The target is a recombinase from Bacillota: MYFKEPFDKEKIEKQHEELLNIFKEDLSNLSDKTIKKHVQNVDFFINEYLLNRNNANYEEVNNEVDLFFRDFFIRKCMWSSPNSIKETAASFKKFYKSMMNHDKFKKDDYKCLCDTIKDEMKSWQESCDYYDSGKPNWDPFKF

The starting design is a 65-residue minibinder: MSEDLIEAYELREILGEMGINSPEAKEKLDKVIEIVKKLKASGKSDEDIVDRMYYFAKRLKKQLE

Folding the sequences together gives this model.
């Protein structure tokens, strides 16, 4: 018999803010522009997609990342493209590696994430191309 | 013509509700309206188009903070 903690969106939001600060510090060898882009990609995922839309915290990435790239990102994000899928997935790998290095994400879960990205990237990009037929190519958030 | 006004009004309402009034946001408005017209012409659903405007505004707000 197991009990979950009560869901507290404000507490999780504050926890995610702390994690993003840790992430920024781990990237300190990169340019400010590059750091900002990676942080924005992850912030959108963990807060807008996981927390606000799906009532989940950052730890649920392996349950959600396939539907994120295959469906939500393509249909609901104006900046989606095969290239931005690749860039955004790279930001996720950096973030969850940072979390793993700080004992905030399990090593096996990080391997699972990397394997999912590797195995599904072509399918995600093909789905994006199919949906984008006739759509203008514009990314106001690219590096 | 009236379609253009409706789309601009909808995006202005979304940006206004989020408090987004920066010069950078205003400079992007015409581009977003152009994209919305092309999405409608390509047969994308109204729900997907509205959500694209909504999530664009959410991300733009975070970028400008």

Every structure and outcome here is a prediction, and none comes from measurement.

Problem: What does R52K do in the binder's third helix?

Solution: The variant ranks higher and becomes the incumbent. Like arginine, lysine hydrogen-bonds to the target backbone at I74 and R75, but it trades packing against C77 and K135 for R75 and Y131. Its charge still sits near target K135, so better fit is a likelier explanation than relief of repulsion.

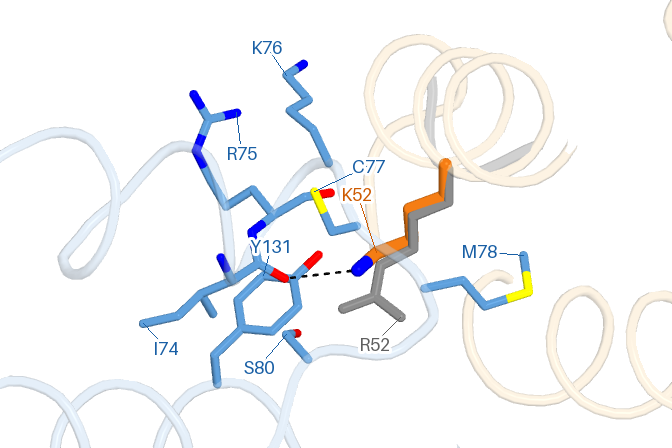
R52K, with the old side chain gray, the new one orange, and target residues including I74, R75 and Y131 blue. Each close-up shows one of several predicted models, with close polar atoms joined by dashes; the description keeps to bonds found in a majority of the models.

Problem: How does V32I fare in the second helix?

Solution: Predicted binding is essentially unchanged, so valine stays. Both side chains rest against target M78 and W138, and the extra carbon finds no new partner.

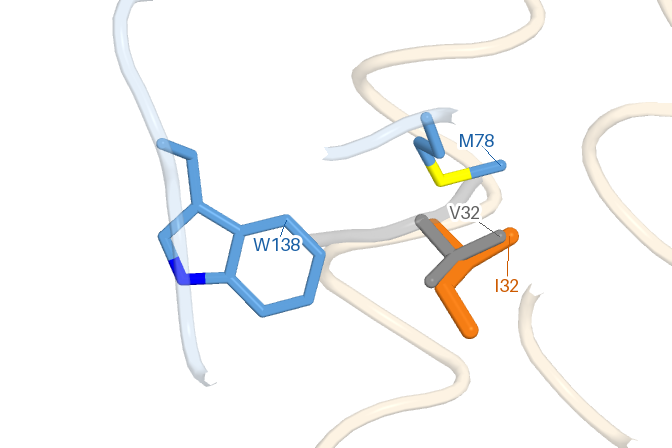
V32I beside target M78 and W138.

Problem: What happens with L60N, late in the third helix?

Solution: This variant ranks far lower. Leucine lies against target F141, whereas the polar asparagine makes no lasting contact. The binder shifts, and its K28, K31 and V32 lose contacts with target P140, W138 and M78, respectively. A hydrophobic contact here seems to help position the other helix too.

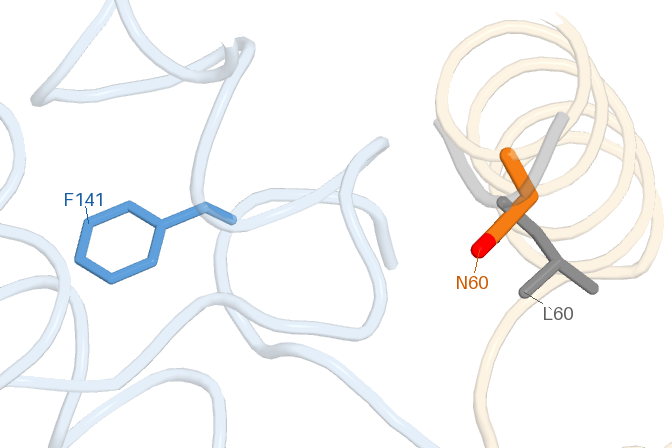
L60N with target F141.

Problem: Does K38H, in the second helix, make a difference?

Solution: The ranking is about level, and the incumbent stands. Lysine touches only target P136. Histidine also packs against G134 and K135 and hydrogen-bonds to D132 and the K135 backbone, while binder L39 loses its contact with K135. The richer network brings no clear benefit.

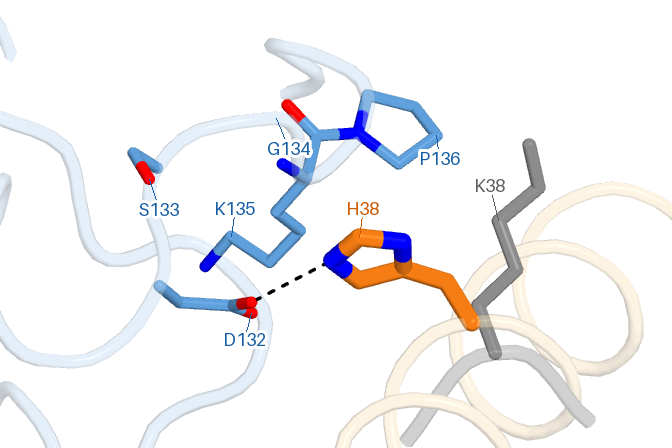
K38H along the target loop from D132 to P136.

Problem: What is the effect of L60K?

Solution: The variant is predicted to bind more weakly. Lysine gives up leucine's contact with target F141, the binder moves, and the second helix loses the same contacts as with asparagine. A long side chain apparently cannot stand in for leucine when it ends in a charge.

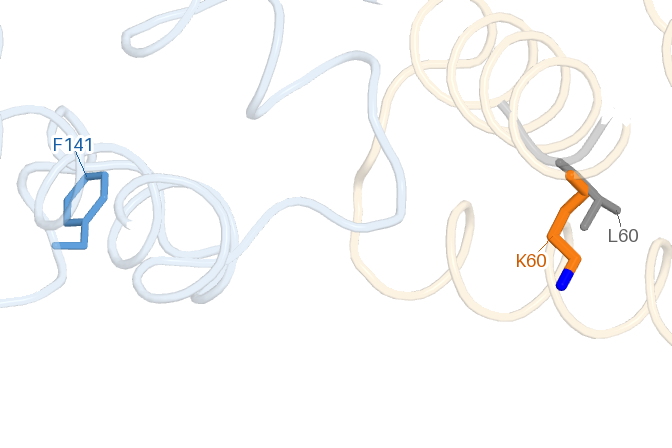
L60K with target F141.

Problem: And L60M?

Solution: It ties with the incumbent, which keeps its leucine. Methionine preserves the packing against target F141. Together, the three replacements suggest that this aromatic ring needs a nonpolar neighbour, with some freedom in its shape.

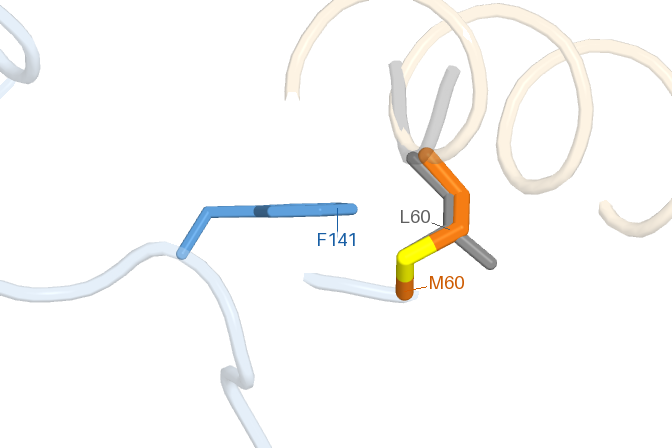
L60M with target F141.

Problem: How do K31R and K38H perform together on the second helix?

Solution: They rank about the same as the incumbent and are set aside. Arginine lies against target W138 as lysine does. Histidine exchanges the contact with target P136 for G134 and K135, this time without hydrogen bonds.

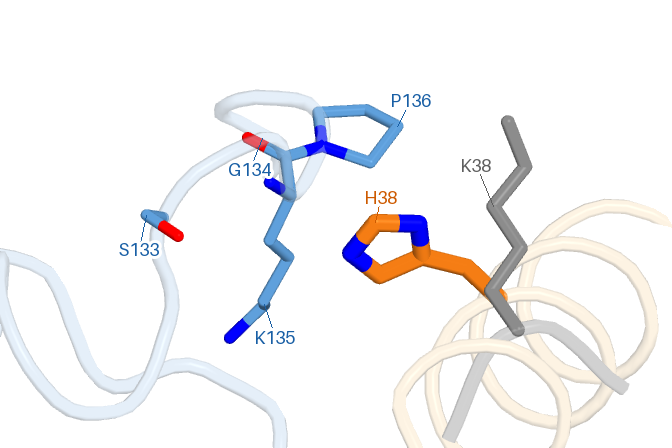
K38H near target G134, K135 and P136.

Problem: What comes of pairing S42L, in the second helix, with Y55F, in the third?

Solution: Predicted binding holds steady, and the incumbent remains. Leucine reaches target D132, where serine has no stable contact. Phenylalanine keeps tyrosine's packing against target F44, F72 and K76, suggesting that the ring matters more than the hydroxyl.

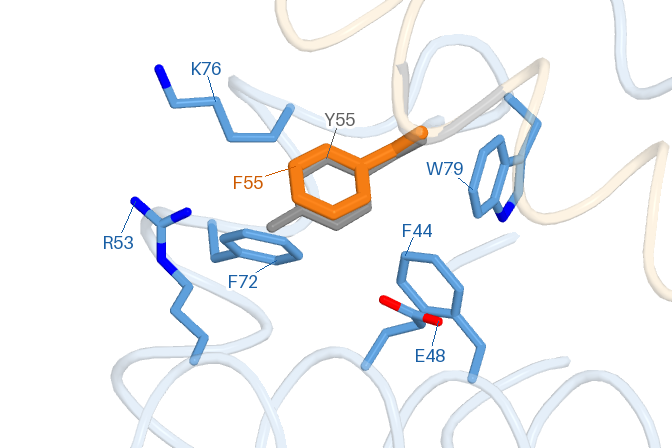
Y55F among target F44, F72 and K76.

Problem: Where does D51L, in the third helix, leave the design?

Solution: Predicted binding is much weaker. Aspartate forms a salt bridge with target K76, which uncharged leucine cannot do. Losing that pairing is a plausible cause, but the variant cannot be placed reliably on the target, so its contacts are unknown.

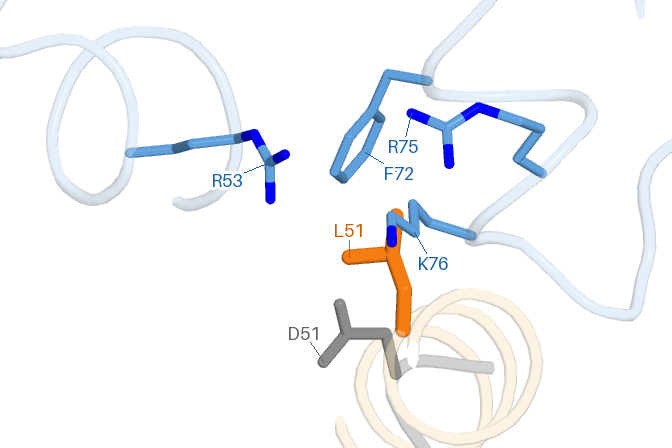
D51L laid onto the incumbent's pose, near target R53, R75 and K76.

Problem: What about R12K in the first helix plus Q63E in the third?

Solution: The ranking hardly moves, so neither is kept. Position 12 has no persistent target contact with either side chain. Glutamate retains glutamine's backbone hydrogen bond to target K36 and packing against F141. It adds a salt bridge to K37, without evident gain for the pair.

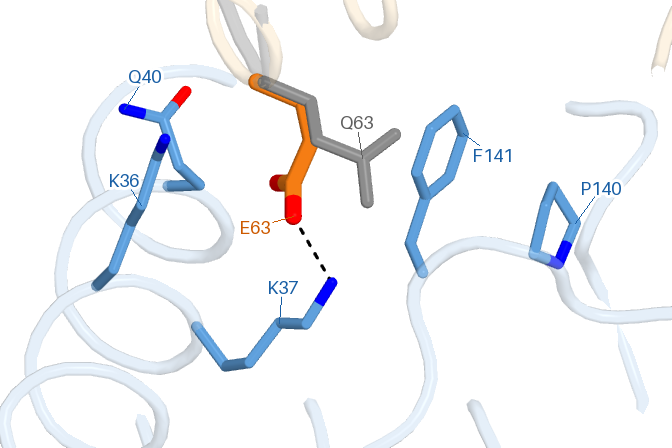
Q63E with target K36, K37 and F141.

Problem: How does the design respond to K44M, in a loop, with K62R, in the third helix?

Solution: It underperforms badly in silico, and no trustworthy binding arrangement emerges. In the incumbent, K44 hydrogen-bonds to the backbone of target Y131, and K62 forms a salt bridge with target D43. Methionine lacks lysine's hydrogen-bond donor, while arginine keeps the charge but changes its geometry. Either replacement, or both, could be responsible.

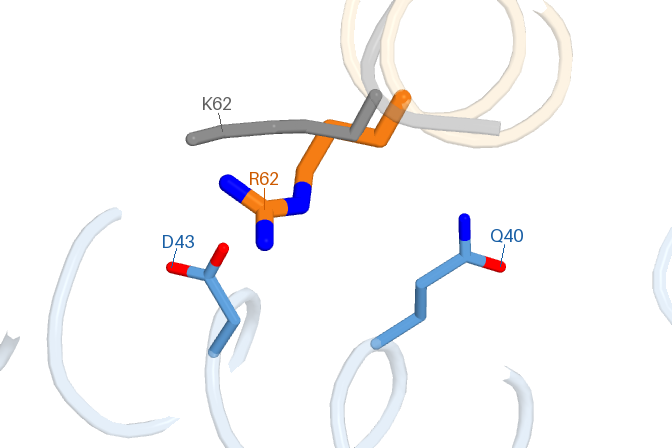
K62R laid onto the incumbent's pose, near target Q40 and D43.

Problem: What do V32Y and I35V do in the second helix?

Solution: The variant ranks lower. Both positions still touch target M78 and W138, and valine adds P136, so the contacts do not explain the drop. A bulkier residue at 32 and a smaller one at 35 may fit this nonpolar patch less well.

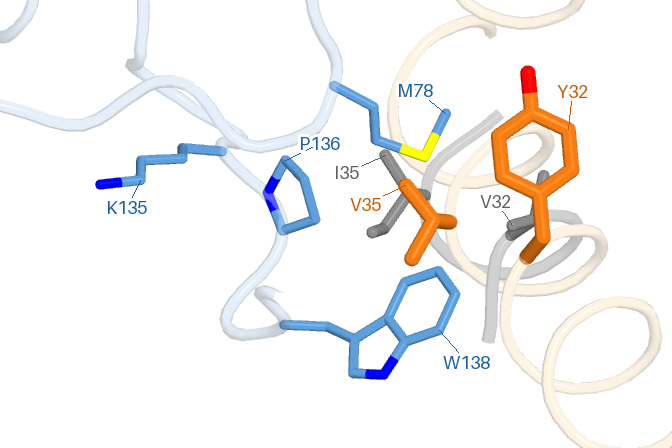
V32Y and I35V with target M78, P136 and W138.

Problem: What follows from E47W and M53Y in the third helix?

Solution: This design is predicted to bind far more weakly. Position 47 only grazes target K76, before and after. Tyrosine at 53 presses against target M78, which methionine merely brushes. The binder shifts and loses second-helix contacts with target M78, W138 and P140. Added bulk may lever it out of place, though neither replacement is tested alone.

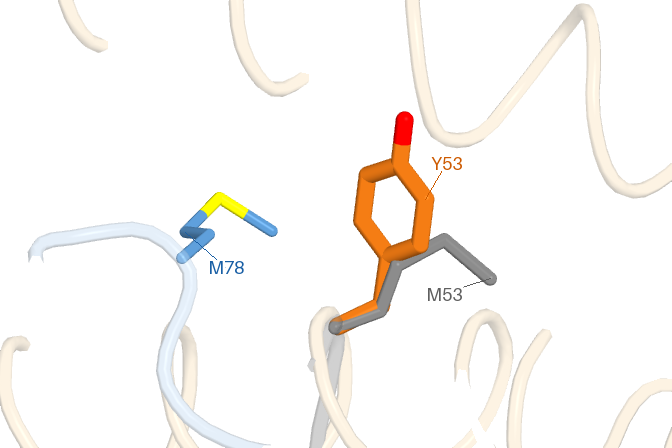
M53Y beside target M78.

Problem: How do K38H and S42L behave in combination?

Solution: They outperform the incumbent in silico, and both are carried forward. Histidine extends lysine's packing from target P136 to G134 and K135, and hydrogen-bonds to the backbone of S133 and K135. Leucine adds the contact with target D132 that serine lacks. K38H alone and S42L with Y55F are both neutral, so the two may cooperate in holding this loop.

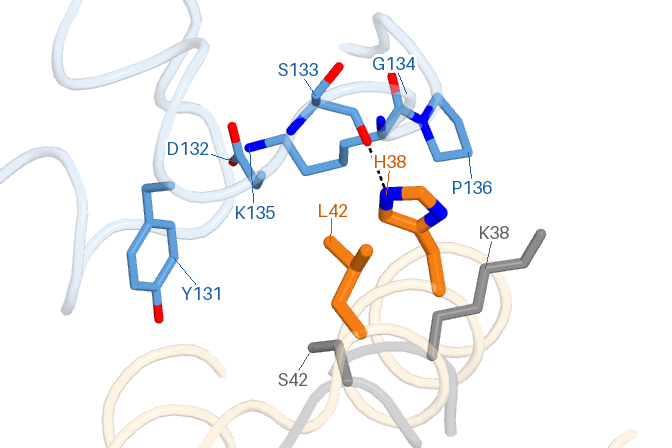
K38H and S42L along target residues Y131 to P136.

Problem: What is the result of V32A with A41K, both in the second helix?

Solution: Predicted binding is comparable, and neither is adopted. Alanine at 32 still meets target M78 and W138, while position 41 has no regular partner either way. Binder F56 gains a contact with target M78, perhaps making up for the smaller side chain.

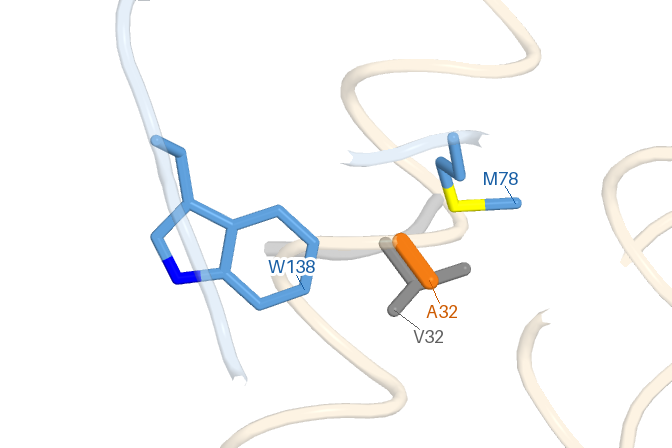
V32A beside target M78 and W138.

Problem: How does V32I fare alongside I35M?

Solution: The pair ranks lower. Both positions keep their contacts with target M78 and W138, but 35 loses K135, and binder K52 loses a hydrogen bond to the backbone of target C77. V32I alone is neutral on the earlier incumbent, which hints, without proving it, that flexible methionine is a poor substitute for branched isoleucine.

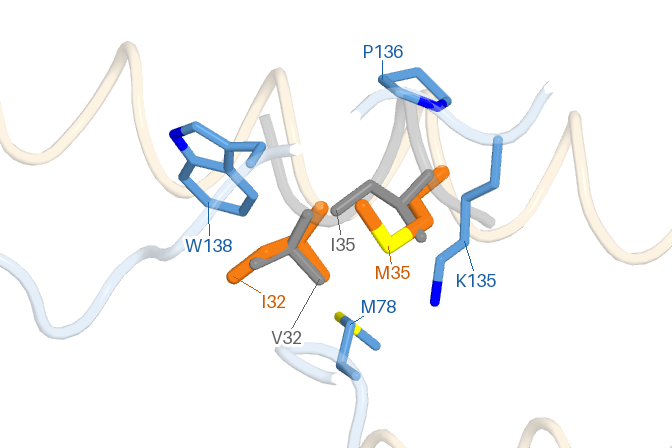
V32I and I35M with target M78, K135 and W138.

The best design overall carries R52K, K38H and S42L, ranks higher than the start, and has a confidently predicted interface: MSEDLIEAYELREILGEMGINSPEAKEKLDKVIEIVKHLKALGKSDEDIVDKMYYFAKRLKKQLE

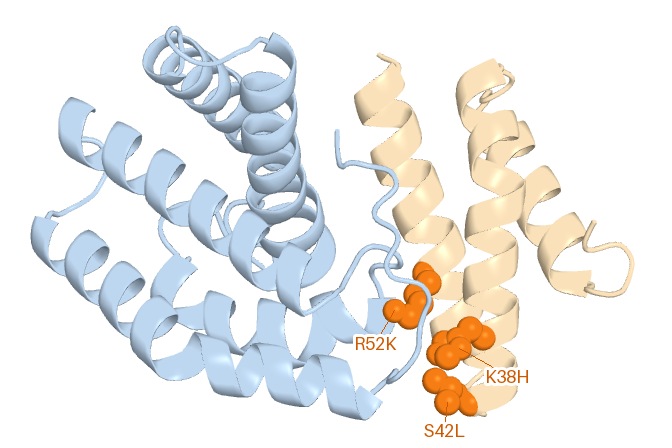
The final complex, with the target pale blue, the binder pale orange, and R52K, K38H and S42L as orange spheres.

The predictions favor a binder that meets this target with its second and third helices. On the third, they prefer lysine to arginine at 52, against the target backbone around I74 and R75. They also favor aspartate at 51 opposite target K76, and leucine or methionine at 60 against target F141. Either aromatic residue tried at 55 appears to suit target F44 and F72.

On the second helix, they favor histidine at 38 together with leucine at 42, along the target's D132 to P136 loop. Against target M78 and W138, isoleucine is the safest choice at 35, while 32 tolerates small or medium aliphatic side chains.

The changes to avoid are polar or charged residues at 60, a nonpolar one at 51, large aromatics at both 47 and 53, and K44M combined with K62R. Extra hydrogen bonds or salt bridges do not guarantee stronger predicted binding, and every variant that shifts the binder's placement ranks lower.